# A nanobody against a halobacterial DUF6908 protein

The target, a DUF6908 domain-containing protein from Halobacteria: MVKFRNIITSIVSQHGESIDSEFYLDIESDSDEIMDLSIERHGDELTICQYYLQRGDLMRDPEIRFRVESDGEWTPIAYRIDALNAYEYSTEGLDIDDVLETWAENLRSQGFLDS

The starting nanobody: QVQLQESGGGLVQAGGSLRLSCAASGYSISGYPMGWYRQAPGKEREFVAAITQLGFTNYADSVKGRFTISRDNAKNTVYLQMNSLKPEDTAVYYCAAYLLFSGGTFYWGQGTQVTVSS

Computed backbone of the complex, before any changes:
């Protein structure tokens, strides 16, 4: 979680937004081999998605929605993968730290973070 | 390389049951969603069931209440329990693994034939 939170916060800052403010970013990758990245903060919810187009339809791979807690912790509450019609939701939180750790590494290697 | 091997198909009378297995190798299913698809002759491959890495399941309407998908991460295997089988369930059944973060890459098994006689 810490690696993922740090990478997302840095990407948002590089695009002129603050993670704690209202924003929507749709970040196109420089390569056709890399999915575009969207990041949206609305209220206490933060939604992060990589996606591709299939016959004009937007396919999420994945989309994860977080509740940002008052102490700054991010609780993943929704997880969606369109290719398998897979969806999960829990207000108590989802145990997906392995997914988030992998995603953080992918985002760095894909060039979304310039550090 | 990821390989998926289905087993458990065969011929069964209508109203009967079959249990399909899908063993994965070169790929740990514990972190990934898995699914079953089927294809009848002359038709497009259709979604049957999916299970997330956390065990949440989705089913096609045509099989809901009759089929159950499950996973055993320790055995790296996904199952499809098929009950109350009907002739329209006749198809080749494919195990599917979706490569997360891939932008649309599935790994497919070879398929196993299920034939339901009336």
């Amino acid at each position: 979680m810490v690696k993922f939170r740090n990478i997302i916060t840095s990407i948002v800052s590089q695009h002129g937004e603050s993670i704690d403010s209202e924003f929507y970013l749709d970040i196109e990758s420089d390569s056709d081999e890399i999915m575009d990245l969207s990041i949206e903060r609305h209220g206490d919810e933060l939604t992060i998605c990589q996606y591709y187009l299939q016959r004009g339809d937007l396919m999420r791979d994945p989309e994860i929605r977080f509740r940002v807690e008052s102490d700054g912790e991010w609780t993943p509450i929704a997880y969606r993968i369109d290719a398998l019609n897979a969806y999960e939701y829990s207000t108590e939180g989802l145990d997906i730290d392995d997914v988030l750790e992998t995603w953080a590494e992918n985002l760095r290697s894909q060039g979304f973070l310039d550090s | 390389q990821v390989q998926l091997q289905e087993s458990g198909g065969g011929l069964v009378q209508a109203g009967g049951s079959l249990r399909l297995s899908c063993a994965a190798s070169g790929y740990s299913i514990s972190g990934y969603p898995m699914g079953w698809y089927r294809q009848a002759p002359g038709k497009e491959r259709e979604f049957v069931a999916a299970i997330t890495q956390l065990g949440f399941t989705n089913y096609a309407d045509s099989v809901k209440g009759r089929f159950t998908i499950s996973r055993d991460n320790a055995k790296n295997t996904v199952y499809l329990q098929m009950n109350s089988l009907k002739p329209e369930d006749t198809a080749v059944y494919y195990c599917a693994a979706y490569l997360l973060f891939s932008g649309g890459t599935f790994y497919w098994g070879q398929g196993t034939q299920v034939t339901v006689s009336s």

Residues are numbered sequentially along each chain, without an antibody numbering scheme. The site on the target combines nonpolar residues (P62, I81, A83, L84), aromatic ones (Y79, W103) and acidic ones (D61, E88, D95, D98). Every structure and outcome here comes from a structure prediction model, and no binding was measured.

Each variant changes the nanobody and is compared with the running best, which at first is the starting sequence.

## Polar and nonpolar contacts of CDR2 and CDR3

What happens if we change Y to L at position 98, in CDR3?

Result: Predicted affinity is much lower. The tyrosine hydrogen-bonds to the target's D61 and packs against D61, I81, A83 and L84. Leucine keeps only I81 and L84. It is shorter and has no hydroxyl, so it probably cannot bridge the nonpolar patch and the acid.

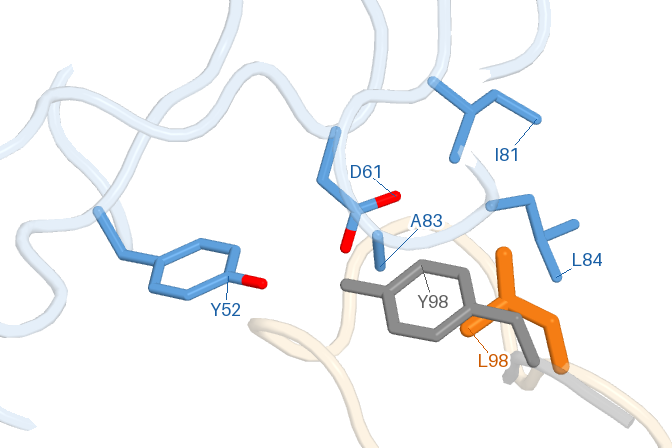
Y to L at position 98 near the target's D61, I81, A83 and L84, with the old side chain gray, the new one orange and target residues blue. The close-ups each come from a single predicted structure, whose polar contacts are dashed; the text goes by what most predictions agree on, which may be fewer bonds.

What about N to L at position 58, in CDR2, together with L to F at position 99, in CDR3?

Result: The variant is far less likely to bind, by the model, which finds no convincing placement for it. Binder N58 hydrogen-bonds to the backbone of target N85, something a leucine side chain cannot do, while binder L99 only grazes target D61. Either change could be responsible.

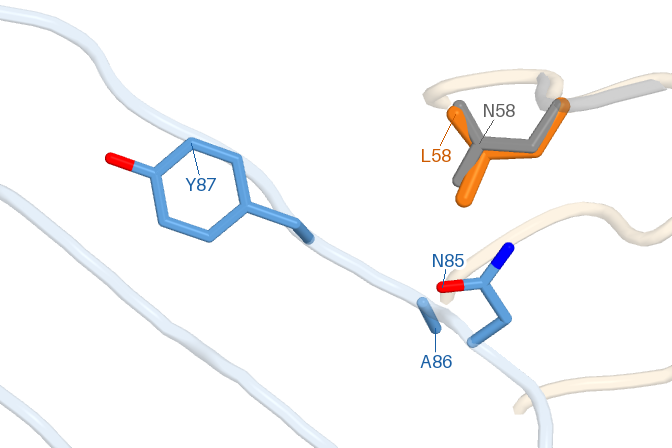
N to L at position 58, laid onto the earlier pose, near target N85, A86 and Y87.

How does the design respond to T to D at position 52 with F to K at position 106?

Result: The pair is predicted to be severely damaging, and the pose becomes uncertain. Binder T52 hydrogen-bonds to target E88, which an aspartate would tend to repel. Binder F106 rests on target A83 and L84, unpromising neighbours for a charged lysine. Both explanations are plausible, and this variant cannot separate them.

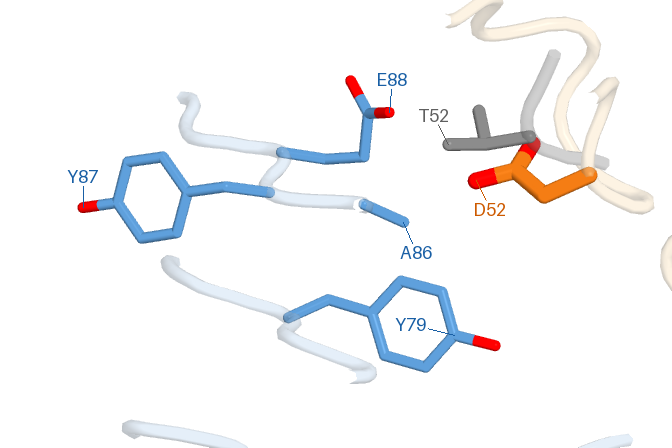
T to D at position 52, near target Y79, A86 and E88.

Suppose we change Q to D at position 53 and G to P at position 104?

Result: The modelled interaction gets much weaker, with no dependable pose. Binder Q53 packs against target Y79 and hydrogen-bonds to it. Binder G104 only skims target Y52 and D61, but proline restricts the backbone and might reshape CDR3. We cannot assign the loss to either change.

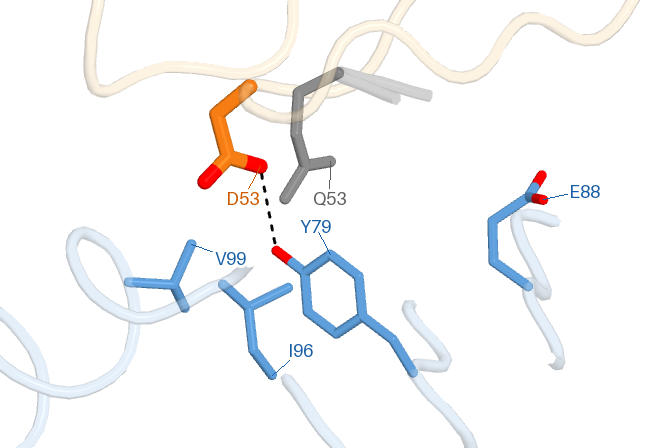
Q to D at position 53, near target Y79, E88, I96 and V99.

What does L to N at position 100 do?

Result: Predicted affinity falls sharply, and the model cannot settle on a complex. The leucine sits against the target's P62, I81 and V99, all nonpolar. Asparagine is similar in size, but its amide needs hydrogen-bond partners that these side chains cannot supply, which probably explains the loss.

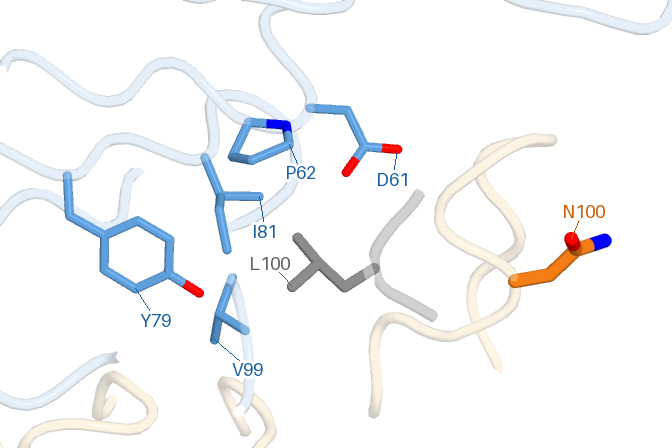
L to N at position 100, laid onto the earlier pose, near target P62, I81 and V99.

## CDR2 and the surface around the target's Y79 and E88

How does Q to V at position 53 fare?

Result: By the model, binding becomes much less likely, and no reliable pose emerges. Valine cannot make the glutamine's hydrogen bond to target Y79, and it branches close to the backbone, which may suit this loop poorly. The contacts alone do not settle the cause.

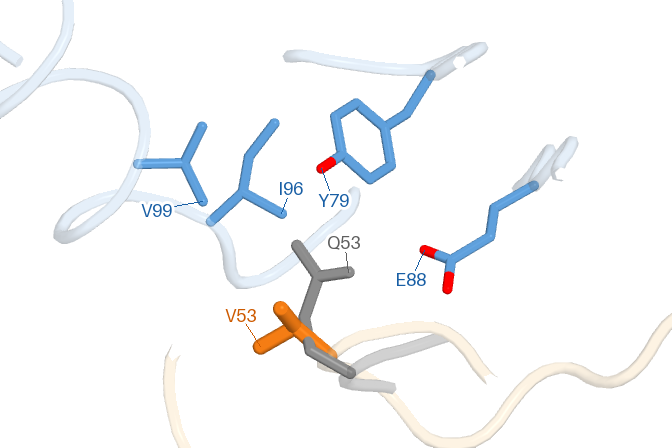
Q to V at position 53, near target Y79, E88, I96 and V99.

What follows from L to G at position 54?

Result: Predicted affinity is higher, and this variant becomes the running best. The leucine packs against target E88, L94 and D95, whereas glycine makes only glancing contact in this area. Elsewhere, the binder's framework residues Y37 and F47 now pack against target L84. Removing bulk from a largely acidic edge may let the nanobody settle more closely onto the nonpolar patch.

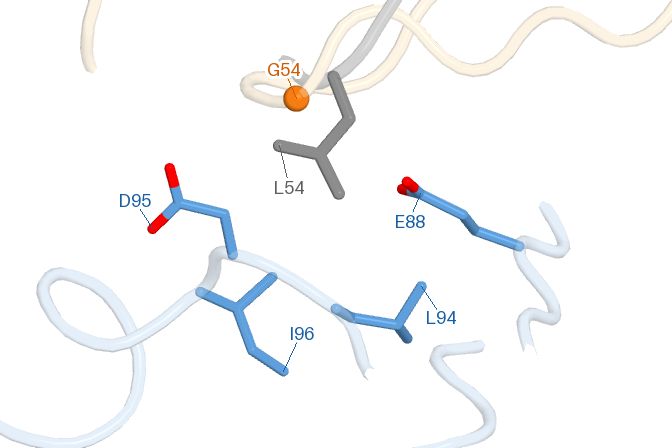
L to G at position 54, near target E88, L94, D95 and I96.

With G54 in place, what if we change F to D at position 56 and G to T at position 103?

Result: The modelled interaction weakens greatly, leaving no trustworthy pose. Binder F56 lies against target E88, so aspartate could bring like charges together. Binder G103 hydrogen-bonds through its backbone to target D61, and a branched threonine might distort that turn. Their separate effects are unknown.

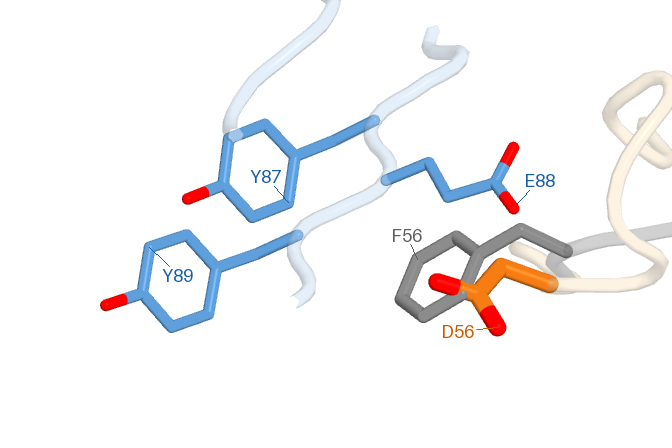
F to D at position 56, near target Y87, E88 and Y89.

What do A to V at position 50 and Q to D at position 53 do together?

Result: The pair is predicted to be advantageous, and the running best now carries V50, D53 and G54. Valine, like the smaller alanine, packs against target L84. The aspartate gives up the hydrogen bond to target Y79 and lies near target D98, a like charge.

Other contacts shift too. Binder Y32 now meets target T102, binder F56 meets target A86, and binder F101 adds a backbone-to-backbone hydrogen bond with target D61. Binder P33 leaves target I81, and binder Y37 loses its hold on target A83 and L84.

Neither change can be credited alone, and the contacts do not explain why an acid is accommodated here. D53 also appeared in the variant with P104, so its effect may depend on its companions.

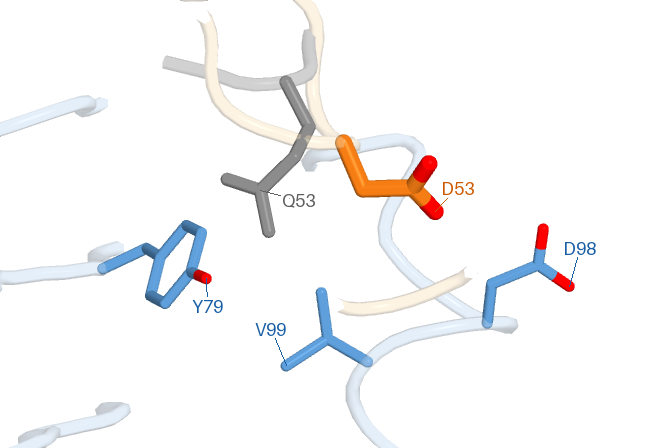
Q to D at position 53, near target Y79, D98 and V99.

## The tip of CDR3 and position 54 of CDR2

What happens with G to V at position 54 plus F to L at position 101?

Result: Predicted affinity drops steeply, and the model is unsure where the nanobody sits. Binder G54 lightly brushes target E88, D95 and I96. Binder F101 packs against target P62, T102, W103 and N106, while its backbone hydrogen-bonds to target D61 and Q110. The loss could arise in either loop.

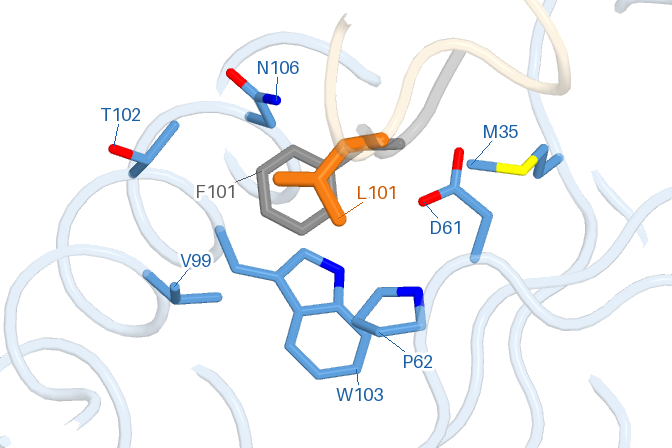
F to L at position 101, near target P62, T102, W103 and N106.

And F to L at position 101 by itself?

Result: This change alone is predicted to be highly damaging, again without a credible pose. Leucine is hydrophobic too, but it lacks the broad, flat ring that lies against target P62 and W103. That shape probably fills the site and helps position the backbone for its hydrogen bonds.

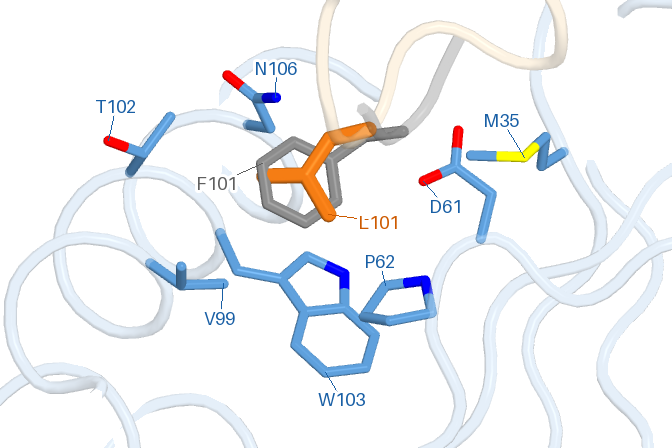
F to L at position 101, near target D61, P62, T102 and W103.

What of G to V at position 54 by itself?

Result: The modelled interaction becomes much weaker. Valine makes only faint contact with target D95 and I96. Meanwhile, binder T52 loses its hydrogen bond to target E88, binder F56 leaves target A86, and binder Y32 leaves target T102. Since glycine outperforms both leucine and valine, this position seems to need its small size or backbone freedom.

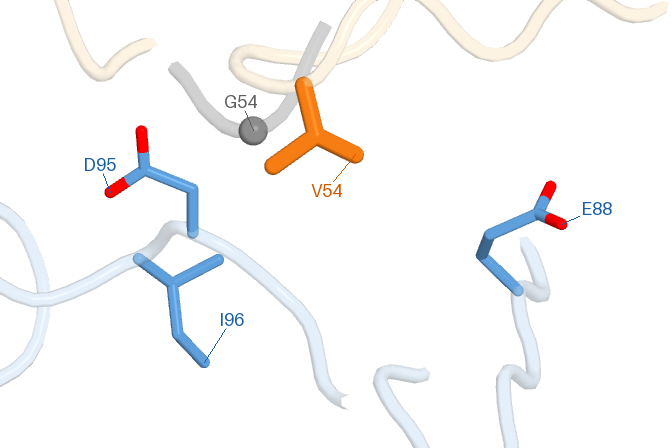
G to V at position 54, near target E88, D95 and I96.

How does L to K at position 100 compare with the running best?

Result: The model rates it much less likely to bind and offers no firm pose. The leucine now packs against target D61, P62 and I81. Lysine might in principle pair with D61, but burying its charge beside the nonpolar residues probably costs more than that would return.

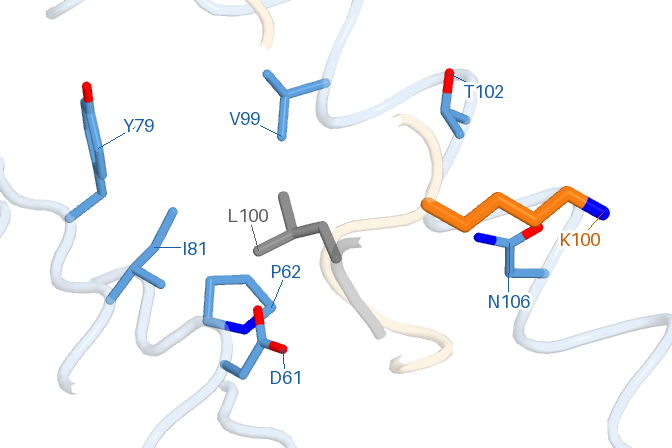
L to K at position 100, near target D61, P62, I81 and V99.

What if F to L at position 101 comes with G to R at position 103?

Result: Predicted affinity is far lower, and the placement is unresolved. The variant removes the ring beside target W103 and adds a long side chain where the glycine backbone bonds to target D61. L101 was enough for a large loss on its own, so we learn little about the arginine.

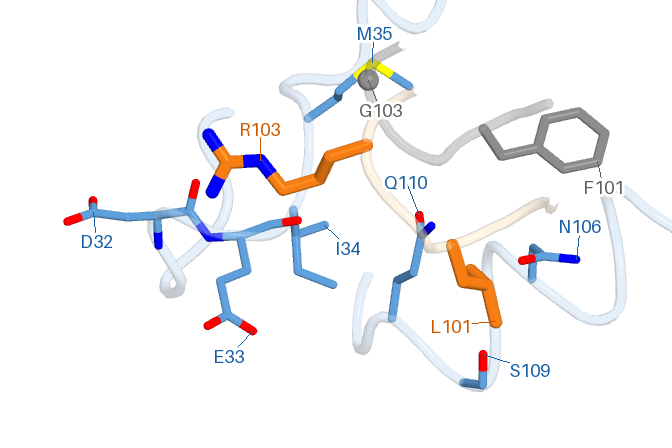
F to L at position 101 and G to R at position 103, laid onto the earlier pose, with target D32, E33, M35, N106 and Q110.

Now what about G to V at position 54 with G to R at position 103?

Result: This combination is predicted to be very damaging. Yet the arginine keeps the backbone bond to target D61, hydrogen-bonds to the backbone of target D32, and packs against target E33, M35 and Y52. The valine packs against target Y79, E88 and I96. Binder D53 moves away from target D98 and bonds to Y79, and binder L100 reaches target V99.

As with V54 alone, however, binder T52 loses target E88 and binder Y32 loses target T102. The valine may therefore account for the decline. New contacts do not guarantee a better prediction.

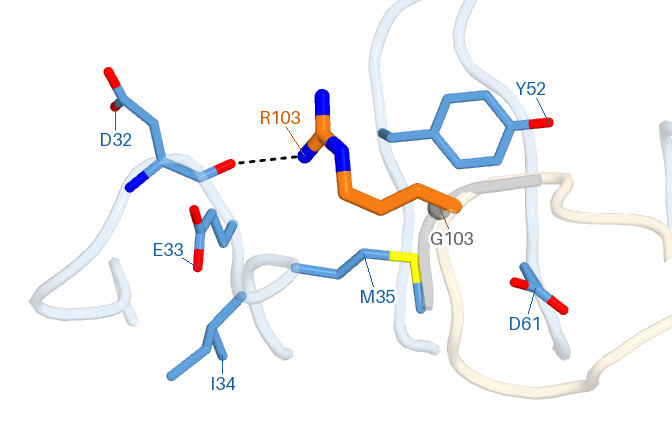
G to R at position 103, near target D32, E33, M35, Y52 and D61.

## CDR3 around the target's D61

What is the effect of L to R at position 100?

Result: The modelled interaction is far weaker, and no pose is well supported. Arginine puts a large charged group where leucine fits against target D61, P62 and I81. Together with asparagine and lysine, this suggests that the spot needs a nonpolar side chain, despite the nearby acid.

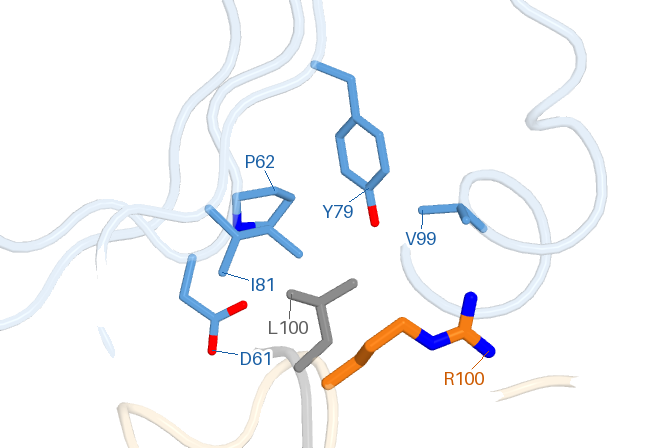
L to R at position 100, near target D61, P62, I81 and V99.

Where do L to Q at position 99 and F to L at position 101 leave us?

Result: Binding is much less likely, by the model, and the complex is poorly defined. Binder L99 has only marginal contact with target D61, whereas binder F101 is closely engaged with target P62 and W103. Losing the ring could explain the outcome, so the glutamine's own effect stays unknown.

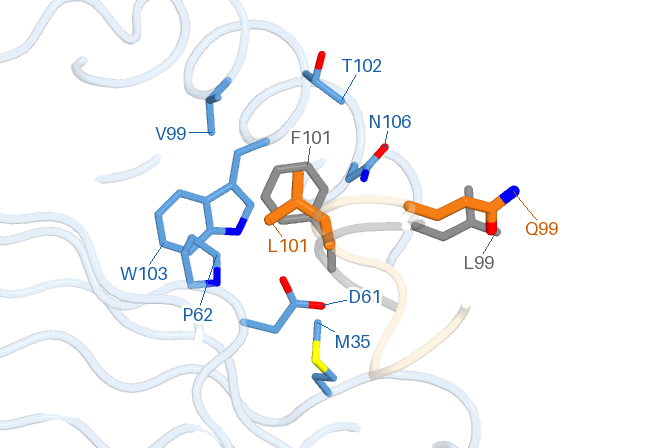
L to Q at position 99 and F to L at position 101, with target D61, P62, T102 and W103.

What does G to K at position 104 bring?

Result: Predicted affinity is greatly reduced, and the model cannot place the nanobody with confidence. The glycine hardly meets target Y52 and D61, so lost contacts explain little. The loop may need glycine's flexibility here, or lack room for a side chain.

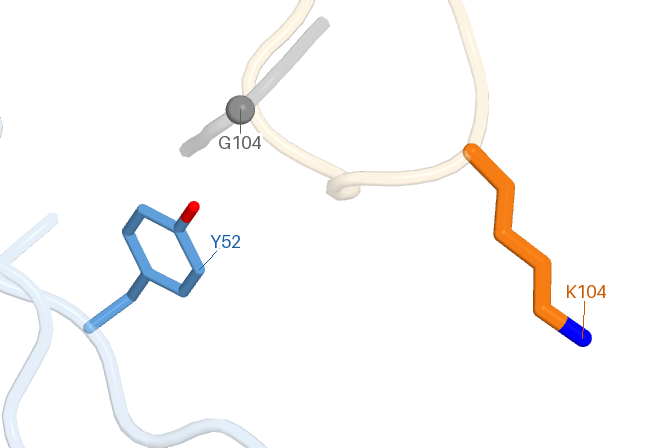
G to K at position 104, laid onto the earlier pose, near target Y52.

## The interface as a whole

The best design overall carries A to V at position 50, Q to D at position 53 and L to G at position 54. It is far more likely to bind than the starting nanobody, by the model, although its predicted interface is only moderately confident.

Its sequence: QVQLQESGGGLVQAGGSLRLSCAASGYSISGYPMGWYRQAPGKEREFVAVITDGGFTNYADSVKGRFTISRDNAKNTVYLQMNSLKPEDTAVYYCAAYLLFSGGTFYWGQGTQVTVSS

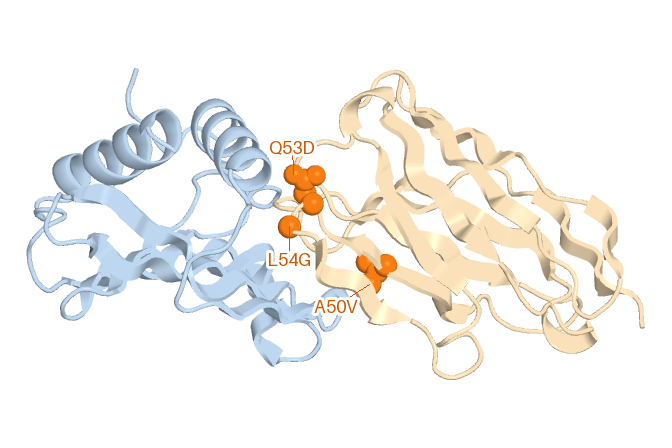
The final complex, with the target pale blue, the binder pale orange and the side chains that differ from the start as orange spheres.

So what does this target want? The predictions favor a CDR3 that surrounds target D61 with hydrogen bonds, from the binder's Y98 side chain and the backbone of positions 101 to 103. They favor tyrosine at 98 to span target D61, I81, A83 and L84, a nonpolar leucine at 100 against target P62 and I81, and an aromatic ring at 101 against target P62 and W103. Binder P33, V50 and F106 add nonpolar cover over target L84.

In CDR2, the predictions favor glycine at 54, with V50 and D53 supported only as a pair. Binder T52 and F56 hold target E88, though neither was changed alone.

They argue against polar or charged side chains at 100, leucine at 98 or 101, valine at 53, bulk at 54 and lysine in place of the glycine at 104.